# Substitutions in an antibody Fv against an HMA domain

Target, an HMA domain-containing protein from Rhodobacterales: MKTLMIFSVPKMTCGHCISAIEKGIKAKGPSAVIATDLDLYLVTVQSTLEQAAVRQTIVDAGYDASVA

Starting Fv: VH: QVQLLESGGKLVKPGGSLRLSCAASGFTLEDSAMIWIRQAPGKGLEWISYIRARNGKKIYADSLMGRFTISRDNAKNSLYLQMNSLRTEDTAVYYCARRSPIDDEDSGTVHLDMHWGQGTLVTVSS VL: DIVMTQSPLSLPVTPGEPASISCRSSQSLTNSSGMAYLEWYLQKPGQSPQLLIYLASFRASGVPDRFSGSGSGTDFTLKISRVEAEDAGVYYCMQRFSSPKTFGGGTKVEIK

Predicted structure:
């Protein structure tokens, strides 16, 4: 786990949203460490996964995401 | 430049009410999480109340027992704290604070930051 | 409410020496993936507080790299590798794991 990534996910407004995003990321990188912030709509990920792959995973879960 | 200016602190008798204001400039208040934090004289920090960015969900410390209400007026870019049934233990400097991500470099790195006002003193005494 | 306990209460330090401050929580602040919702703040004399560290180990904007945070579960540490005069003040840990968010009682760092 070498890289800290932070994404803005404006539509992440509930616990179901968080669970879907976390599940998607963990499926690609089981050792990923993930924090969410519903106050600022941020997803923080520490992982060896590529930043673009993590962003795309969030998008695939149904949520627009940009590198914050 | 981001600035937060608290006002409205004064001497109030126990049982009284007081409304604090926090005027924000340099950013859109609705887009930030906004916080009230207090510090009794010579004591540590105590989190009071919080309003989320955008949807405006309000969260309060349990110790307030429903006596305080946070609100914002997006047109005036201002945050408020309505305090009712004041007690001597509410005597403190009250800070408003902004919690926000900030991009130090356009390299995909974001750091968390907080901006604080200078505070306004509320004294509750008979 | 999650209780946050800091030690020591007061920490006199010689400039250029390291300093270490401990924070313990009454329950784990670490989520299922291993991220800890712990922050460190500094209040310099006569000033408003400032954020130093978030998520236990990440420095806030503008914070020098002599500040580092570590820990997980219920035990957390803030280290200053080489204390400078401007580091004097009261350091607070704070948890954001659950509401209400709560601060530790503070550790006063004094330059001697």
């Amino acid at each position: 786990m070498k890289t800290l990534m932070i994404f803005s996910v404006p539509k992440m407004t509930c616990g179901h949203c968080i669970s879907a995003i976390e599940k998607g990321i963990k499926a690609k990188g089981p050792s990923a460490v993930i924090a969410t912030d519903l106050d600022l709509y941020l997803v923080t990920v520490q992982s060896t996964l590529e930043q673009a792959a993590v962003r795309q995973t969030i998008v695939d879960a149904g949520y627009d995401a940009s590198v914050a | 430049q981001v600035q937060l200016l608290e006002s409205g602190g004064k001497l109030v008798k126990p049982g009284g009410s007081l409304r604090l204001s926090c005027a924000a400039s340099g950013f859109t208040l609705e887009d930030s999480a906004m916080i009230w934090i207090r510090q009794a004289p010579g004591k540590g920090l105590e989190w009071i109340s919080y309003i989320r960015a955008r949807n405006g969900k309000k969260i309060y410390a349990d110790s307030l027992m429903g006596r305080f209400t946070i609100s914002r007026d997006n047109a005036k870019n201002s945050l408020y704290l309505q305090m009712n049934s004041l007690r001597t233990e509410d005597t403190a400097v009250y800070y408003c604070a902004r919690r926000s991500p900030i991009d130090d470099e356009d390299s995909g790195t974001v750091h968390l930051d907080m901006h604080w006002g200078q505070g306004t003193l509320v004294t509750v005494s008979s | 409410d999650i209780v946050m306990t800091q030690s020591p209460l007061s920490l006199p330090v010689t400039p250029g020496e390291p300093a270490s401050i401990s924070c313990r929580s009454s329950q784990s602040l670490t989520n299922s993936s291993g991220m800890a919702y712990l922050e460190w703040y500094l209040q310099k004399p006569g000033q408003s507080p400032q954020l130093l560290i978030y998520l236990a180990s990440f420095r806030a904007s503008g914070v020098p790299d002599r500040f580092s945070g570590s820990g997980s579960g219920t035990d957390f540490t803030l280290k200053i590798s080489r204390v400078e005069a401007e580091d004097a003040g009261v350091y607070y840990c704070m948890q954001r794991f659950s509401s209400p968010k709560t601060f530790g009682g503070g550790t006063k760092v004094e330059i001697k």

The site spans the target's V33–T36 strand, the L38–L40 loop and nearby L4, I6, Y41, L42, T44 and A68. Antibody residues are marked heavy or light and numbered sequentially along each chain; unmarked residues belong to the target.

All structures and effects here are model predictions, untested by experiment. Each candidate is built on and compared with the reference, the best design so far.

## Heavy V110A, light L55I

Is binding better after heavy V110A and light L55I, or not?

Prediction: Not better; it is worse. In the reference, heavy V110 rests against I6 and A68, and light L55 against A35 and T44. The candidate cannot be placed reliably, but shrinking one side chain and reshaping the other may spoil these nonpolar fits. Neither is kept.

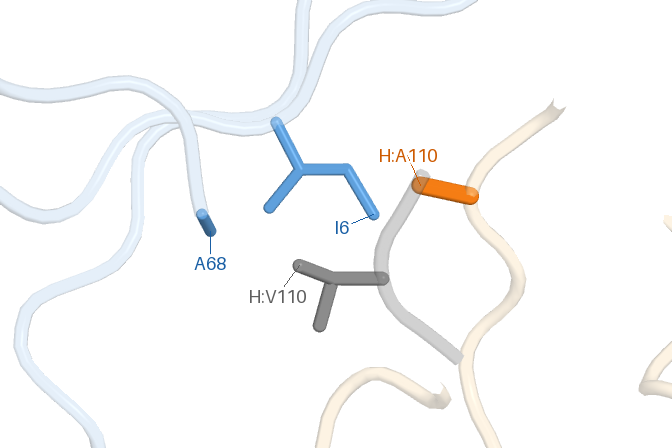
Heavy V110A beside I6 and A68, with the old side chain gray, the new one orange and target residues blue. Only one of the repeated predictions is pictured each time, with dashes for its possible hydrogen bonds; only those that persist from model to model count as bonds in the text.

## Heavy T109S, light Y37E

Is it true that heavy T109S and light Y37E would leave binding unaffected?

Prediction: No, it would drop sharply. Heavy T109 has no lasting contact, whereas light Y37 covers A35 and hydrogen-bonds to the T36 backbone. The new pose is uncertain, but replacing that ring with a shorter, charged group seems the likelier cause. The reference stands.

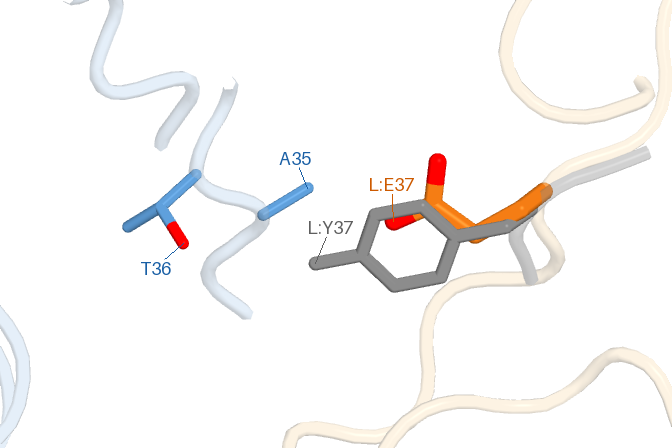
Light Y37E near A35 and T36.

## Light N31G, light M35Y

Do light N31G and M35Y weaken or strengthen binding?

Prediction: They weaken it greatly. Light N31 hydrogen-bonds to the I34 backbone, and light M35 lies along V33, I34 and A35. Glycine has no side chain for that bond, and tyrosine may fit less readily than flexible methionine. No dependable pose emerges, and both are discarded.

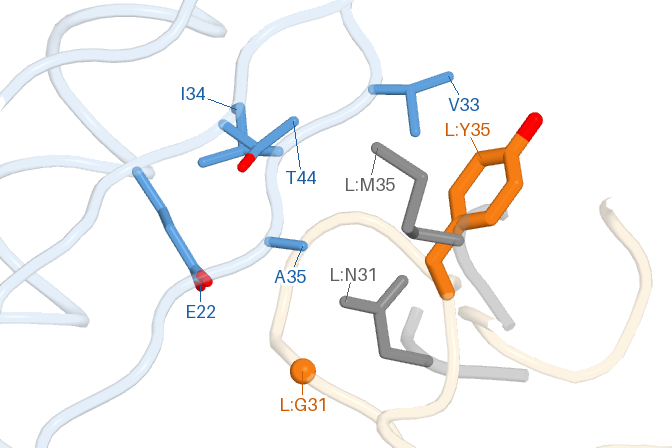
Light M35Y and N31G near V33, I34 and A35.

## Heavy R54N, S100N and P101L, light L55V

What is the verdict on heavy R54N, S100N and P101L with light L55V: help, hindrance or neither?

Prediction: A hindrance. In the reference, heavy R54 leans on Y41, heavy S100 grazes L40, heavy P101 meets L40 and L42, and light L55 meets A35 and T44. The candidate's placement is unresolved, so the cause is unclear, although both candidates altering light L55 have fared worse. None is retained.

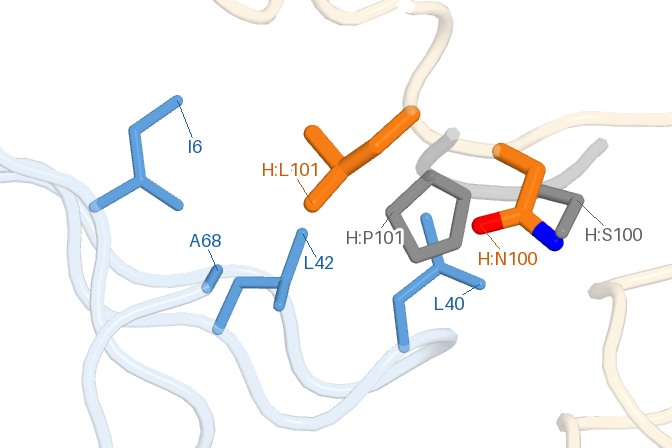
Heavy P101L and S100N near L40 and L42.

## Heavy R52S, light F58A

Is the variant with heavy R52S and light F58A better, worse or the same?

Prediction: Far worse. Heavy R52 lies against L38 and forms a salt bridge with D39, while light F58 covers L4. There is no trustworthy new pose, but small replacements probably forfeit both the charge pairing and the nonpolar cover. The reference stays.

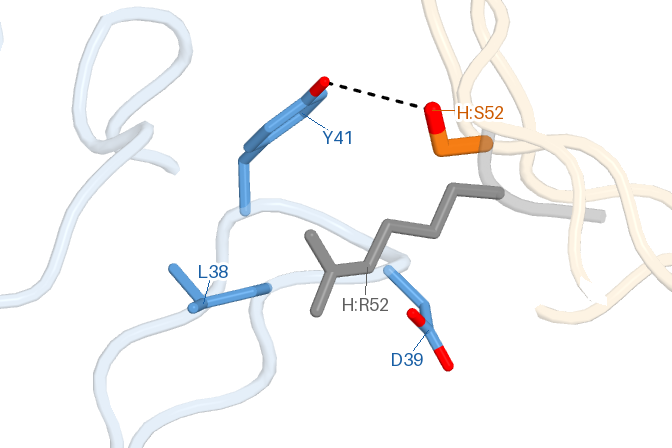
Heavy R52S near L38, D39 and Y41.

## Heavy A33L, light A36S

Would heavy A33L and light A36S tighten or loosen the grip on the target?

Prediction: Tighten it. Heavy A33 reaches only D39; leucine keeps that contact and extends to L40, plausibly burying more nonpolar surface. Light 36 makes no regular contact in either form, though its contribution cannot be separated. Both enter the reference.

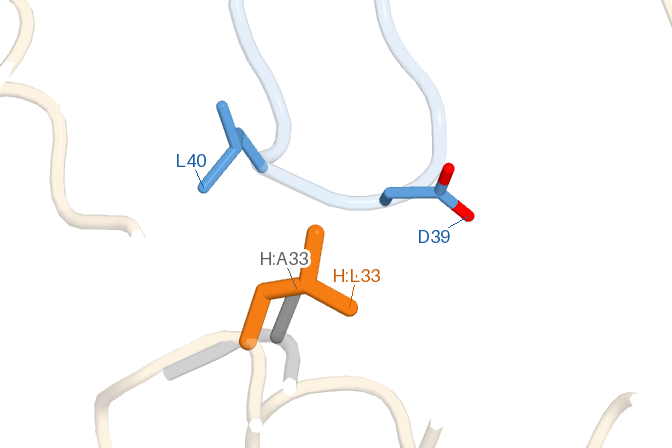
Heavy A33L beside D39 and L40.

## Heavy A53K, P101V, V110G and H111V

Is binding better after heavy A53K, P101V, V110G and H111V?

Prediction: Better, yes. Heavy K53 keeps the backbone hydrogen bond to Y41 and now also lies against it. Heavy V101 adds A68 to proline's contact with L42. Heavy G110 trades valine's contact with I6 for a backbone-to-backbone hydrogen bond with A68, and heavy V111 brushes I6, where histidine had no regular partner.

Nearby, heavy G108 hydrogen-bonds to Q51, and heavy T109 meets M5 and bonds to the I6 backbone. CDR-H3 seems to settle closer, but no single substitution can claim the gain. All four are carried forward.

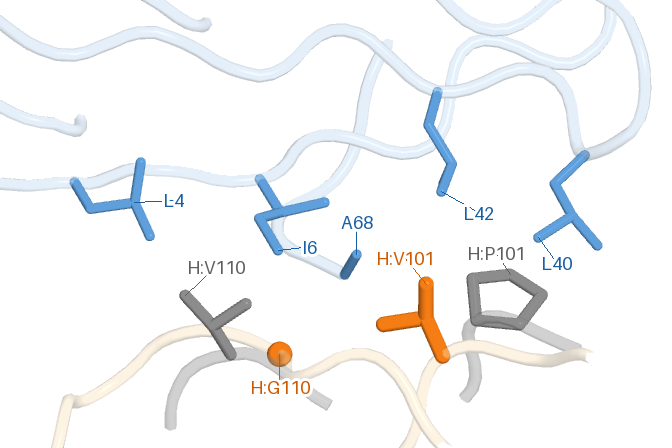
Heavy P101V and V110G near I6, L42 and A68.

## Heavy K53R, heavy S100I

Is it true that heavy K53R and S100I would leave binding unaffected?

Prediction: Yes, essentially. Arginine keeps lysine's contacts with Y41, reaches L40 and hydrogen-bonds to its backbone. However, heavy R54 leaves Y41, and heavy I100 loses serine's faint contact with L40. Gains and losses may cancel, and neither substitution is adopted.

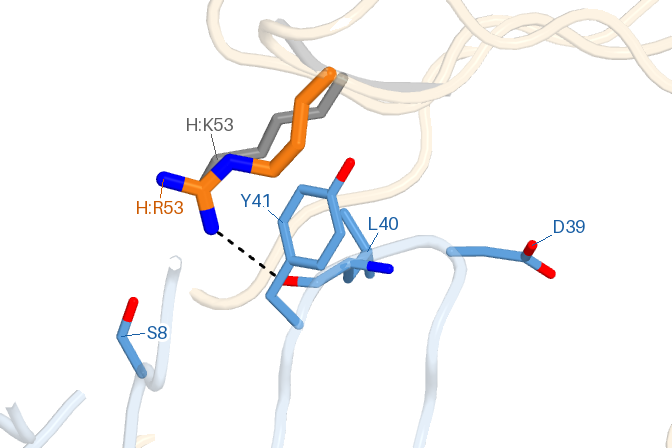
Heavy K53R near L40 and Y41.

## Heavy G110A, light R96A

Do heavy G110A and light R96A weaken or strengthen binding?

Prediction: Neither; it holds about steady. Heavy A110 nestles against I6 and A68 in place of glycine's backbone bond, while heavy G108 and T109 lose their contacts. Light A96 gives up arginine's salt bridges with D37 and D39, which suggests they are dispensable. The reference is unchanged.

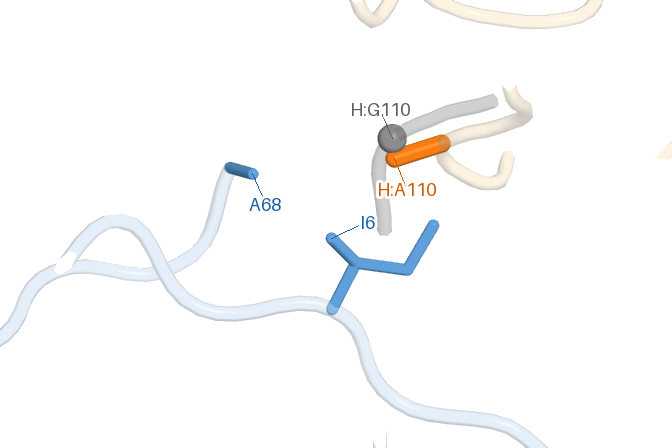
Heavy G110A beside I6 and A68.

## Heavy R54E, light Y37H

Are heavy R54E and light Y37H a help, a hindrance or neither?

Prediction: A hindrance. Heavy R54 hydrogen-bonds to the P10 backbone and rests on Y41; glutamate cannot donate that bond and only skims Y41. Light H37 hardly reaches A35 and T36, probably being too short to reproduce tyrosine's backbone bond. Both are dropped.

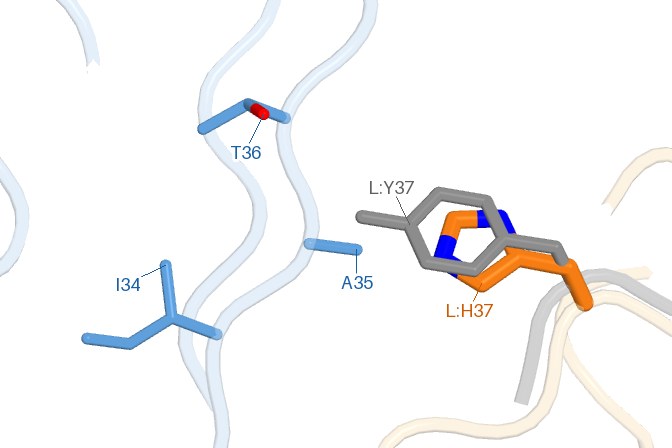
Light Y37H near A35 and T36.

## Heavy T109Y, light N31W

Is the variant with heavy T109Y and light N31W better, worse or the same?

Prediction: Much worse. Heavy Y109 loses threonine's hold on M5 and the I6 backbone, merely grazing T3, L4 and Q51. Light W31 loses the I34 backbone bond and brushes E22. Light M35 gains T44, V45 and Q46, but heavy G108 and G110 lose their hydrogen bonds and light S33 leaves V33. The bulky rings appear to shift the whole fit, and neither is kept.

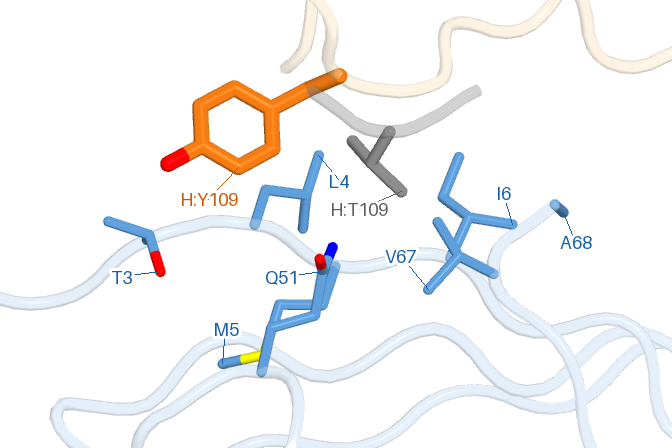
Heavy T109Y near L4, M5, I6 and Q51.

## Heavy L29F, light R96T

Would heavy L29F and light R96T tighten or loosen the grip?

Prediction: Tighten it. Heavy 29 has no persistent target contact either way, and light T96 loses the salt bridges with D37 and D39. Light Y54 gains L4, while heavy R52, R54 and G108 lose contacts with L38, Y41 and Q51, respectively. These changes do not explain the improvement. Both substitutions join the reference.

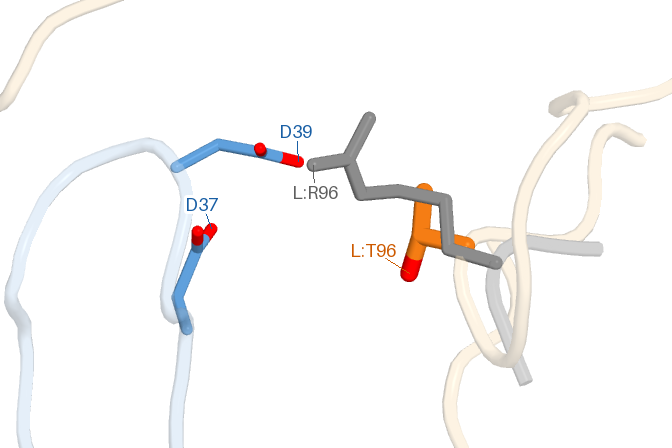
Light R96T near D37 and D39.

## Heavy Y50N and L112M, light G34P and K101S

Is binding better after heavy Y50N and L112M with light G34P and K101S?

Prediction: Not better; about unchanged. D39 loses its hydrogen bond from heavy Y50 and its salt bridge with light K101. Meanwhile, heavy M112 sits firmly against L40, which leucine only skimmed, and light S33 gains I34 contact and a backbone bond to K26. Light 34 grazes V33 in both forms. The gains may offset the losses, and the reference stays.

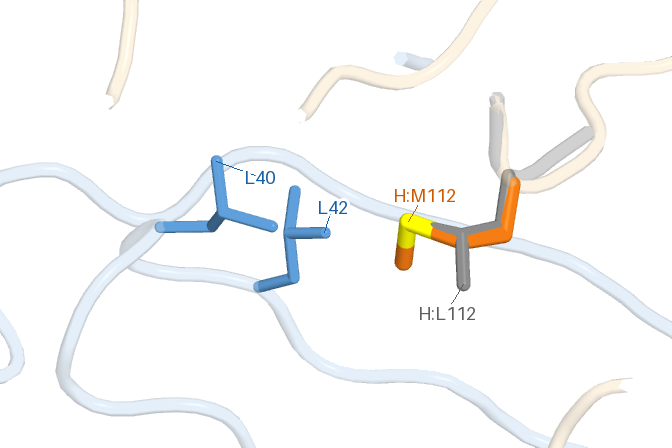
Heavy L112M near L40 and L42.

## Heavy R99Y, light Y54F

Is it true that heavy R99Y and light Y54F would leave binding unaffected?

Prediction: No, it would fall steeply. Heavy 99 still meets L40, light F54 adds I6 to its L4 contact, and heavy T109 gains a bond to the L4 backbone. The contacts do not account for the drop; losing arginine's charge or tyrosine's hydroxyl might matter. Neither is retained.

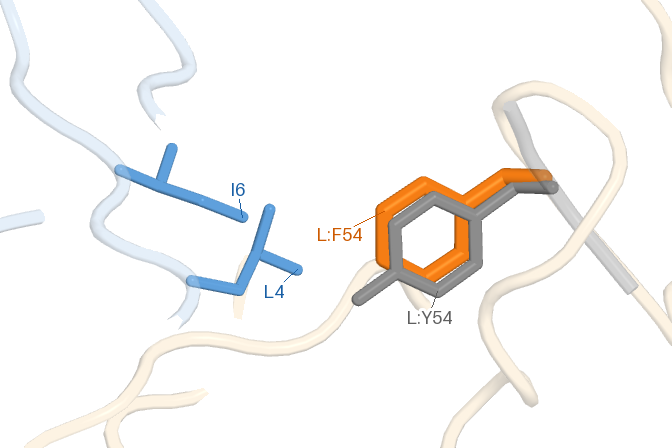
Light Y54F beside L4 and I6.

## Heavy R52N and V111L, light M35D and Y37R

Do heavy R52N and V111L with light M35D and Y37R weaken or strengthen binding?

Prediction: They weaken it severely. In the reference, heavy R52 pairs with D39 and bonds to the L38 backbone, heavy V111 brushes I6, and light M35 and Y37 cover V33–T36. The new pose is undetermined, but removing the salt bridge and setting charges against a largely nonpolar strand are plausible causes. None is kept.

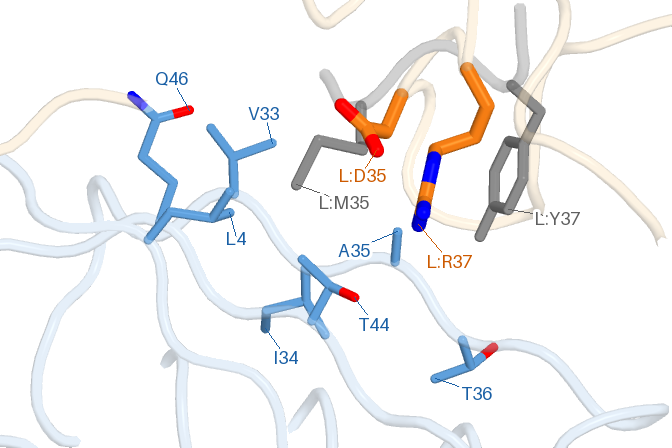
Light M35D and Y37R along V33, I34, A35 and T36.

## The resulting design

The best design carries heavy L29F, A33L, A53K, P101V, V110G and H111V, with light A36S and R96T. Its modelled interface is confident, and it is predicted to bind far better than the start.

Final Fv: VH: QVQLLESGGKLVKPGGSLRLSCAASGFTFEDSLMIWIRQAPGKGLEWISYIRKRNGKKIYADSLMGRFTISRDNAKNSLYLQMNSLRTEDTAVYYCARRSVIDDEDSGTGVLDMHWGQGTLVTVSS VL: DIVMTQSPLSLPVTPGEPASISCRSSQSLTNSSGMSYLEWYLQKPGQSPQLLIYLASFRASGVPDRFSGSGSGTDFTLKISRVEAEDAGVYYCMQTFSSPKTFGGGTKVEIK

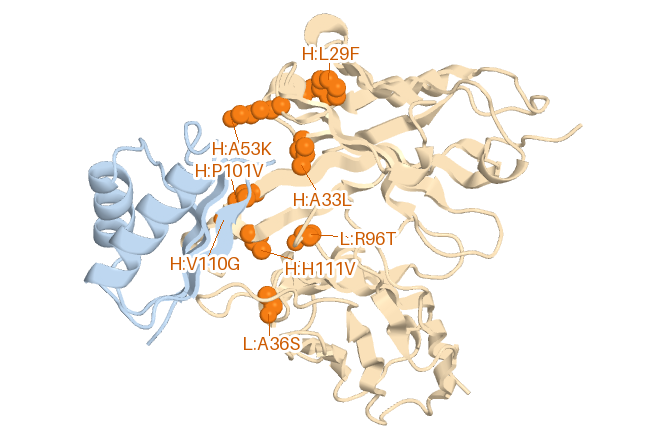
The final complex, with the target pale blue, the binder pale orange and side chains that differ from the start as orange spheres.

## What the target wants

Along V33–T36, the predictions favor uncharged side chains that cover the strand or hydrogen-bond to its backbone: light N31, S33, M35, Y37 and L55. At D39 they favor the long, positive heavy R52. Heavy Y50 and light K101 also engage D39 but appear more replaceable, and light R96 is unnecessary.

The nonpolar surface suits aliphatic contact, from heavy L33 and the stem of heavy R99 at L40, and heavy V101 at I6, L42 and A68. Heavy K53 lies against Y41, and the rings of light Y54 and F58 cover L4.

The predictions argue against shortening heavy R52, replacing light N31, M35, Y37 or L55, and putting a bulky ring at heavy 109. Each was tried only alongside other substitutions, so these cautions remain inferences.